Substitutions in a minibinder against a TerB family protein

The target is a TerB family tellurite resistance protein from a Rhodothermales bacterium.

Target sequence: MSLDERLDDLAFLYVGLAHGSDGRLHFNEFTQIADHLRRWQRPSDSRDVLELVENAIANYDANRVEDAVVRLATGLSGRERAGVMEDLSEIALADRRFLREEAVYILWVSRRWGIGQSDASGSFSTVLRAALAGF

Starting binder: MNRYDFIKDAIQKLMAEVENDEWEPDYSIDTGQRIAKHLLDSPEDQEYYASRFEEAVNEGDAEEMLKVLKELLKIAEEKQAQ

All structures and changes in binding described here are predictions, not measurements.

True or false: p.His38Tyr, replacing a binder helix 2 histidine that touches target Thr31 and hydrogen-bonds to Asp35, would favor binding? True, with a large predicted gain. Tyrosine keeps those partners, reaches target Ala34 and Leu50, and hydrogen-bonds to Arg38 and the Thr31 backbone. Its larger ring probably covers this patch better. The variant becomes the parent, the best design so far, on which further substitutions are made.

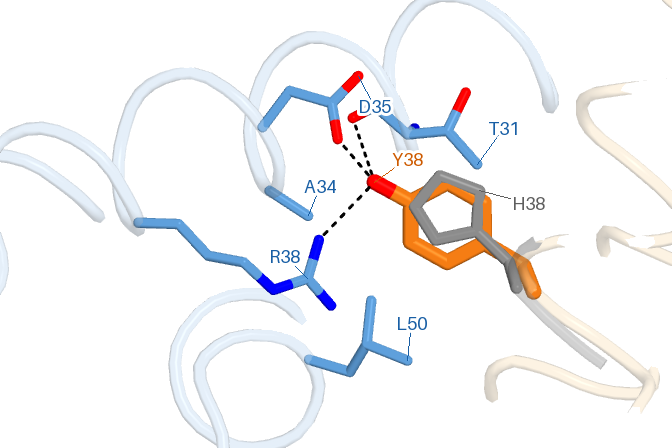
Binder p.His38Tyr, old side chain gray and new orange, with target Thr31, Ala34, Asp35, Arg38 and Leu50 in blue. Dashes in these pictures mark polar contacts in a single prediction; only those that persist from model to model count as bonds in the text.

Binder Ile35 rests against target Phe27, and Tyr38 against Thr31, Ala34 and Leu50. Does a variant with p.Ile35Arg and p.Tyr38Phe hold on more tightly? Seemingly not; its predicted grip loosens greatly. No reliable bound arrangement emerges. A charge beside target Phe27 may be responsible, though neither substitution is tested alone.

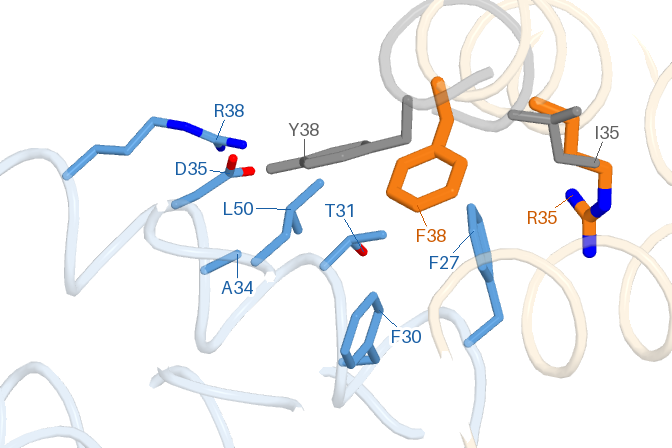
Binder p.Ile35Arg and p.Tyr38Phe near target Phe27, Thr31, Ala34 and Leu50.

Binder Arg3 forms salt bridges with target Asp48 and Glu54, as binder Arg34 does with target Asp35. Keep or toss p.Arg3Glu with p.Arg34Glu? Toss; predicted binding is far worse. The binder cannot be placed with confidence, plausibly because the glutamates repel the acids that the arginines attracted.

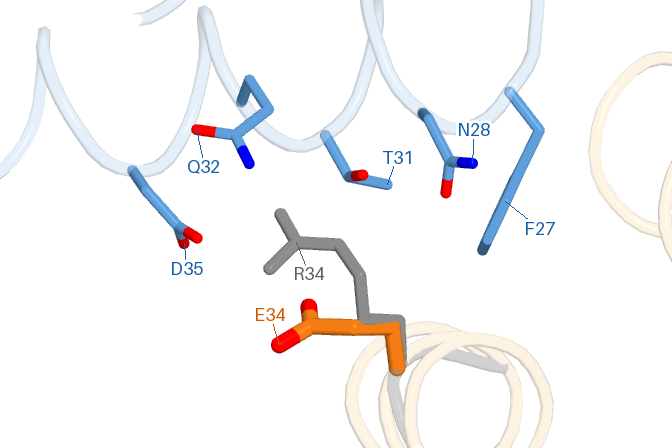
Binder p.Arg34Glu, overlaid on the parent's pose, with target Phe27, Thr31 and Asp35.

Binder Ile7 and Arg34 touch target Phe27, while binder Glu17 pairs with target Arg96. Would combining p.Ile7Arg, p.Glu17Arg and p.Arg34Ile damage the interface? Yes, binding is expected to suffer badly. No trustworthy complex results. Lost salt bridges, repulsion from target Arg96 and a charge against Phe27 could all contribute.

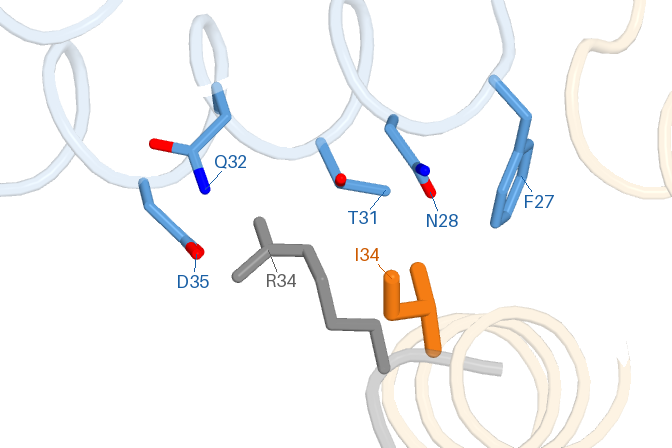
Binder p.Arg34Ile beside target Phe27, Thr31 and Asp35.

In your view, does p.Ile35Tyr, replacing the isoleucine against target Phe27, make the binder stick better? No, it makes predicted binding much worse. Tyrosine still meets that ring, but binder Arg34 loses its hold on target Phe27 and the Thr31 backbone. Despite new contacts elsewhere, the extra bulk seems to unsettle its neighbors.

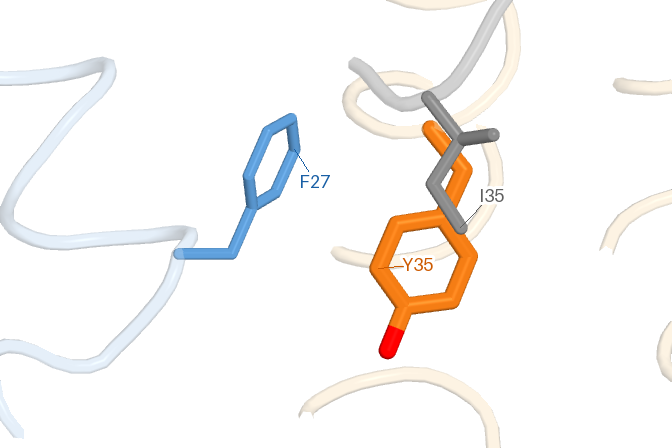
Binder p.Ile35Tyr beside target Phe27.

How would you rate p.Arg3Ala with p.Arg34Glu, removing the arginines paired with target Asp48, Glu54 and Asp35: positive, negative or null for affinity? Strongly negative, by prediction. The binder finds no convincing placement. Alanine is uncharged, so repulsion at binder position 3 is apparently not required; losing that arginine, placing an acid near target Asp35, or both may suffice.

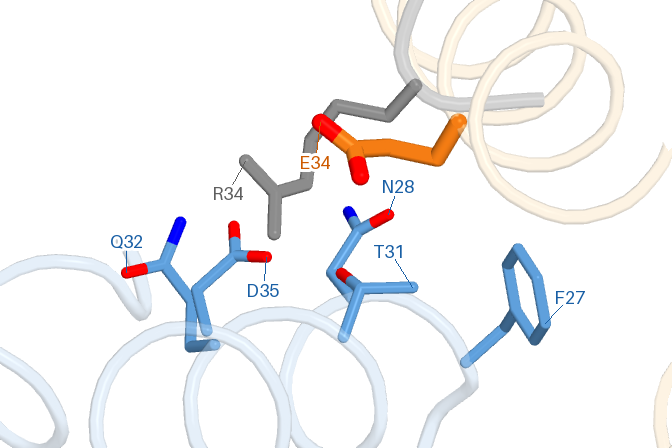
Binder p.Arg34Glu with target Phe27, Thr31, Gln32 and Asp35.

Binder Phe6, on helix 1, nestles among target Leu25, His26, Phe27, Phe30 and Ile57. True or false: p.Phe6Lys would favor binding? False; it is predicted to disfavor binding sharply. No dependable pose remains, probably because a flexible, charged side chain suits this largely hydrophobic site poorly.

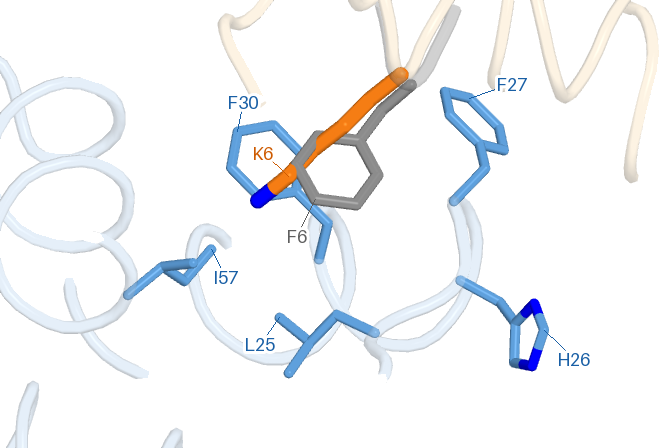
Binder p.Phe6Lys, overlaid on the parent's pose, among target Leu25, His26, Phe27, Phe30 and Ile57.

Binder Arg34 and Lys37 both pair with target Asp35. Does the variant with p.Arg34Thr and p.Lys37Arg hold on more tightly? Seemingly not; its modelled grip stays similar, and the parent stands. Binder Thr34 still touches target Phe27 and Thr31, while binder Arg37 bridges to target Asp35. Arginine at position 34 thus appears replaceable, at least when a neighbor satisfies that acid.

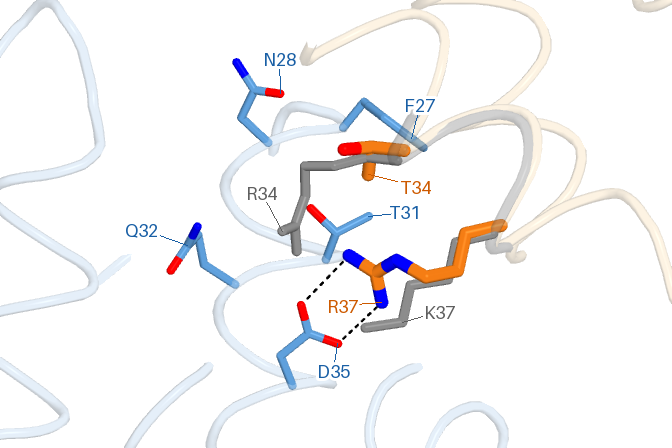
Binder p.Arg34Thr and p.Lys37Arg with target Phe27, Thr31 and Asp35.

Keep or toss p.Phe6Trp, which enlarges the ring lying against target Leu25, His26, Phe27, Phe30 and Ile57? Toss; computed binding worsens greatly. Tryptophan retains those partners except His26, but binder Arg3 loses its contact with target Phe30 and its salt bridge to Glu54. The ring may be too big to fit without displacing its surroundings.

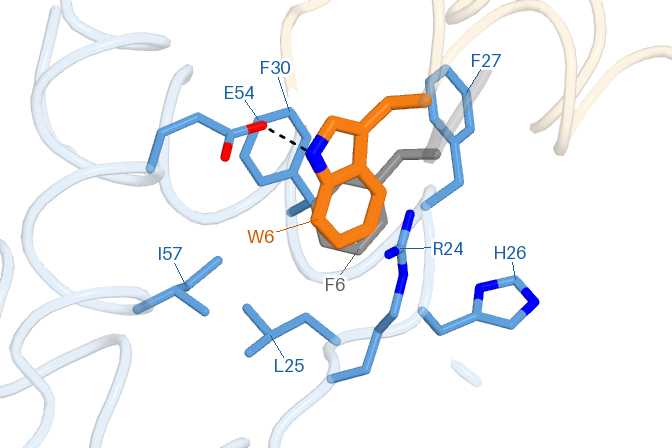
Binder p.Phe6Trp among target Leu25, His26, Phe27, Phe30, Glu54 and Ile57.

Binder Tyr27 leans on target Arg96, binder Tyr38 covers target Thr31, Ala34 and Leu50, and binder Tyr48, on helix 3, has no lasting target contact. Would p.Tyr27Asp, p.Tyr38His and p.Tyr48Glu together damage the interface? Yes, predicted binding suffers severely. Binder Asp27 gains a salt bridge to target Arg96, but binder Glu17 loses its own. Histidine gives up target Ala34 and Leu50, and reversing that earlier gain probably explains much of the decline.

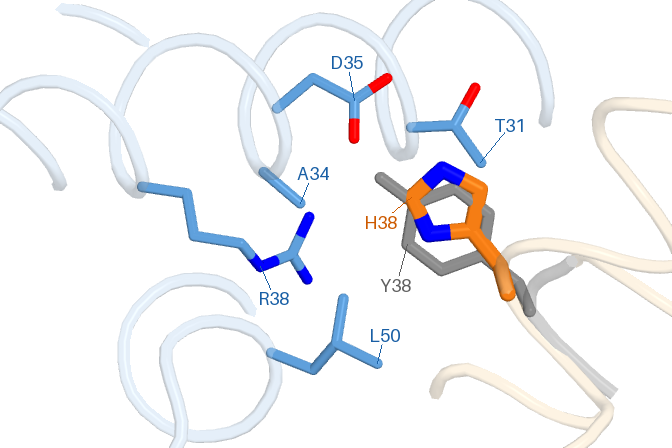
Binder p.Tyr38His with target Thr31, Ala34, Asp35, Arg38 and Leu50.

Binder Phe6 and Ile35 both meet target Phe27, and binder Lys37 pairs with target Asp35. Do you think p.Phe6Tyr, p.Ile35Met and p.Lys37Met make the binder stick better? No, predicted binding is worse. Binder Met35 keeps target Phe27, but the tyrosine loses target His26 and Phe27, and binder Met37 cannot form the salt bridge. Either loss could matter.

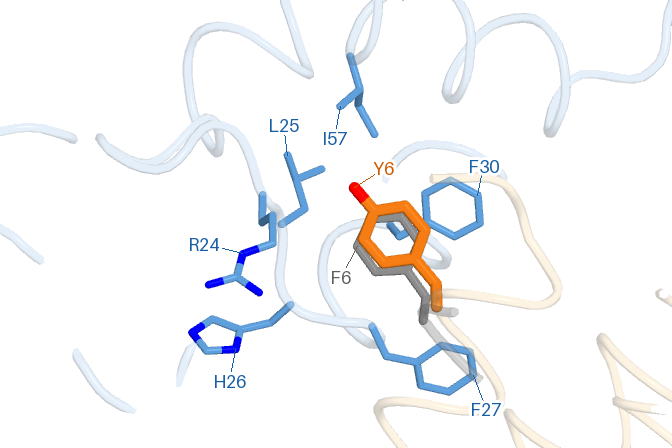
Binder p.Phe6Tyr among target Leu25, His26, Phe27, Phe30 and Ile57.

Binder Met1, in the terminal loop, only grazes target Glu54, while binder Tyr38 hydrogen-bonds to target Thr31, Asp35 and Arg38. Is p.Met1Arg with p.Tyr38Phe positive, negative or null for affinity? Positive, by prediction, and this becomes the parent. Binder Arg1 hydrogen-bonds to the target's Leu25 backbone, and phenylalanine still covers target Thr31, Ala34 and Leu50. The ring seems to matter more than the hydroxyl, though neither substitution can be credited alone.

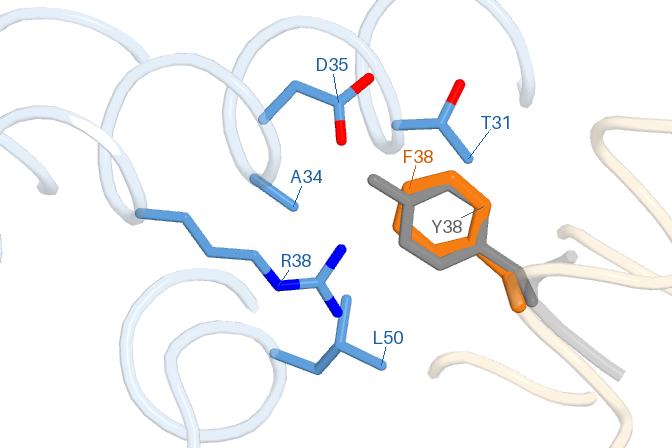
Binder p.Tyr38Phe with target Thr31, Ala34, Asp35, Arg38 and Leu50.

In this parent, Ala10 touches target Phe27, while binder Tyr27 and Asp30 make no persistent target contact. True or false: p.Ala10Gly, p.Tyr27Trp and p.Asp30Asn together would favor binding? True; predicted binding improves, and all three carry forward. Tryptophan lies against target Arg96, glycine just brushes Phe27, and asparagine stays unengaged. Binder Phe6 loses target Phe27, while binder Arg34 gains packing against target Thr31 and Gln32. A broad aromatic face against arginine may help, but its share is not isolated.

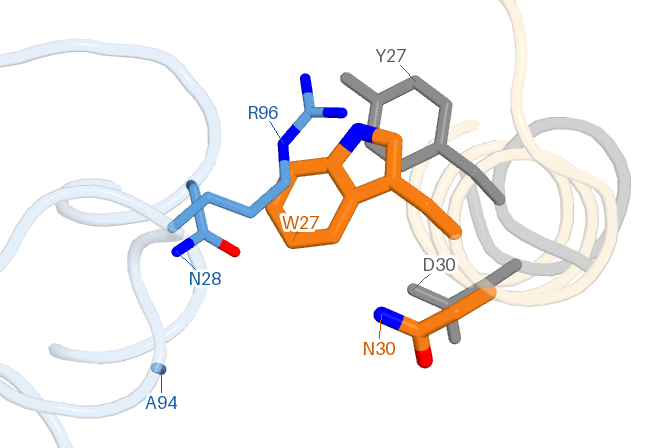
Binder p.Tyr27Trp and p.Asp30Asn with target Asn28, Ala94 and Arg96.

Binder Phe6 sits by target Leu25 and Phe30, binder Ile7 by target Phe27, and binder Glu17 pairs with target Arg96. Does a variant with p.Phe6Trp, p.Ile7Phe and p.Glu17Asp hold on more tightly? Seemingly not; its predicted grip is far looser. The larger rings keep the same partners, but the shorter acid loses its salt bridge, and binder Arg1 and Arg34 lose hydrogen bonds to the target backbone. Crowding is again plausible.

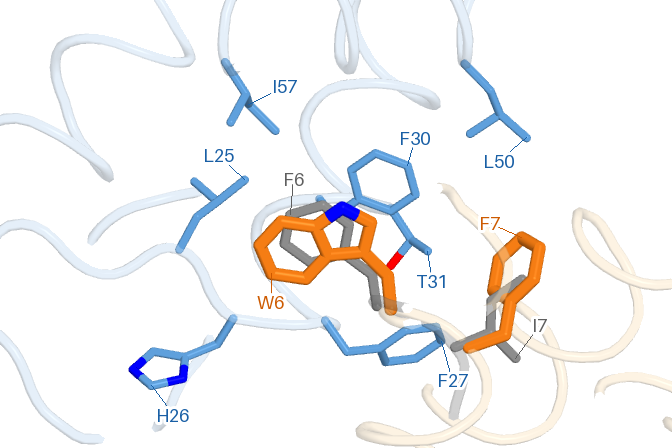
Binder p.Phe6Trp and p.Ile7Phe among target Leu25, Phe27, Phe30 and Ile57.

Keep or toss p.Phe6Asn, p.Arg34Gln and p.Phe38Gln, which replace side chains touching target Phe30, Asp35 and Leu50, respectively? Toss; predicted binding falls steeply. No credible complex forms, probably because polar amides cannot replace the hydrophobic packing of the rings.

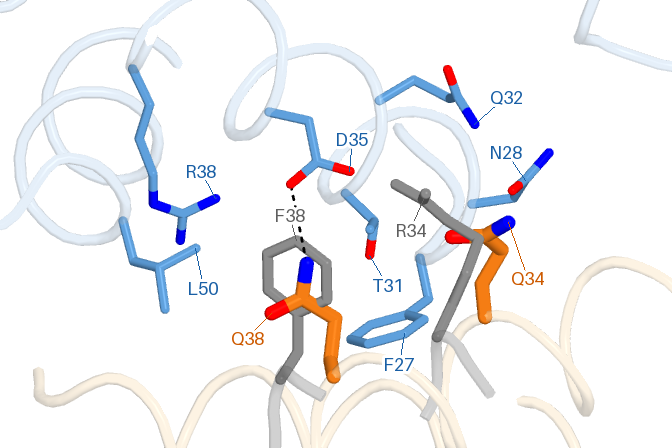
Binder p.Arg34Gln and p.Phe38Gln with target Phe27, Thr31, Asp35 and Leu50.

Binder Arg1 bonds to the target's Leu25 backbone, and binder Phe6 contacts target Leu25, His26, Phe30 and Ile57. Would p.Arg1Leu with p.Phe6Met damage the interface? Yes, binding is expected to suffer. Leucine gives up the hydrogen bond and merely skims target Glu54, while methionine reaches only Leu25 and Phe30. Both losses may contribute.

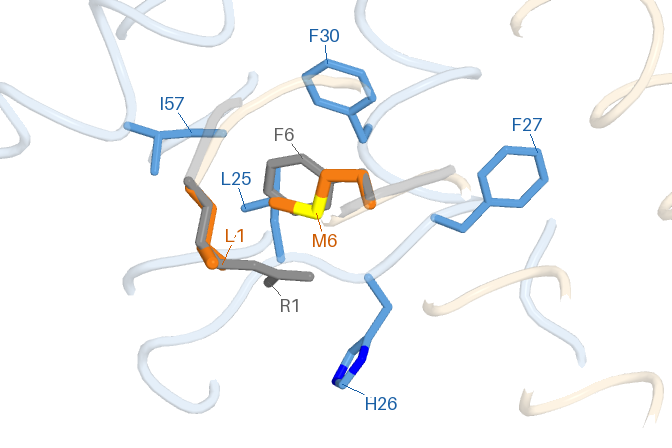
Binder p.Arg1Leu and p.Phe6Met with target Leu25, His26, Phe30 and Ile57.

Binder Phe38 spans target Thr31, Ala34, Asp35 and Leu50. Would you say p.Phe38Ile makes the binder stick better? No, modelled binding is worse. Isoleucine keeps target Leu50 but trades the other partners for Phe27 and Phe30, suggesting that hydrophobicity cannot replace the reach of a flat ring.

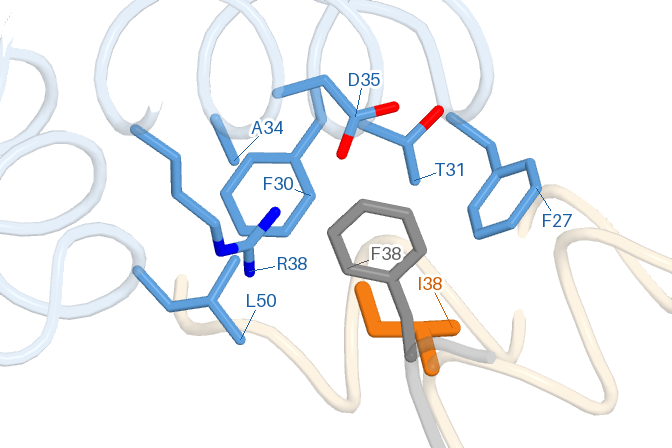
Binder p.Phe38Ile with target Phe27, Phe30, Thr31, Ala34, Asp35 and Leu50.

Which design comes out best? The one carrying p.Met1Arg, p.Ala10Gly, p.Tyr27Trp, p.Asp30Asn and p.His38Phe, which has a confidently modelled interface and is predicted to bind far better than the start.

Final binder: RNRYDFIKDGIQKLMAEVENDEWEPDWSINTGQRIAKFLLDSPEDQEYYASRFEEAVNEGDAEEMLKVLKELLKIAEEKQAQ

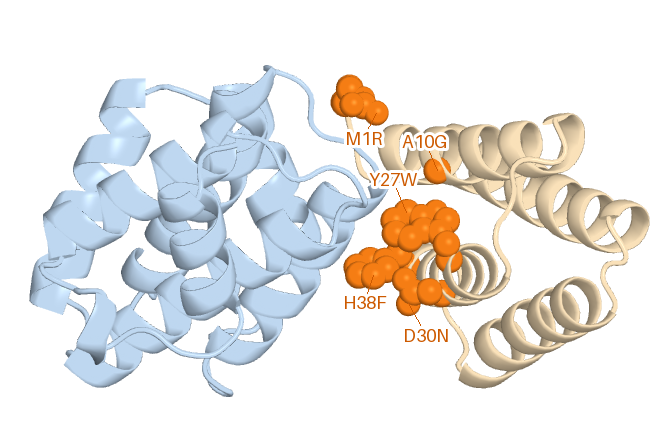
The final complex, target pale blue and binder pale orange, with side chains that differ from the start as orange spheres.

What does this target want from a binder? The predictions favor well-fitted hydrophobic side chains bordered by complementary charges. Binder position 6 prefers phenylalanine against target Leu25, Phe30 and Ile57. Position 38 favors phenylalanine or tyrosine over histidine or isoleucine, and isoleucines at binder positions 7 and 35 suit target Phe27.

Around these, the predictions favor binder Arg3 facing target Asp48 and Glu54, positive charge at binder position 34 or 37 facing target Asp35, and binder Glu17 and Trp27 beside target Arg96. Binder Arg1 may add a useful bond to the target backbone. These preferences come from combined substitutions and are less certain. The changes to avoid, as modelled, are extra bulk at positions 6 and 35, new charges in the hydrophobic contacts, and acids facing the target's acids.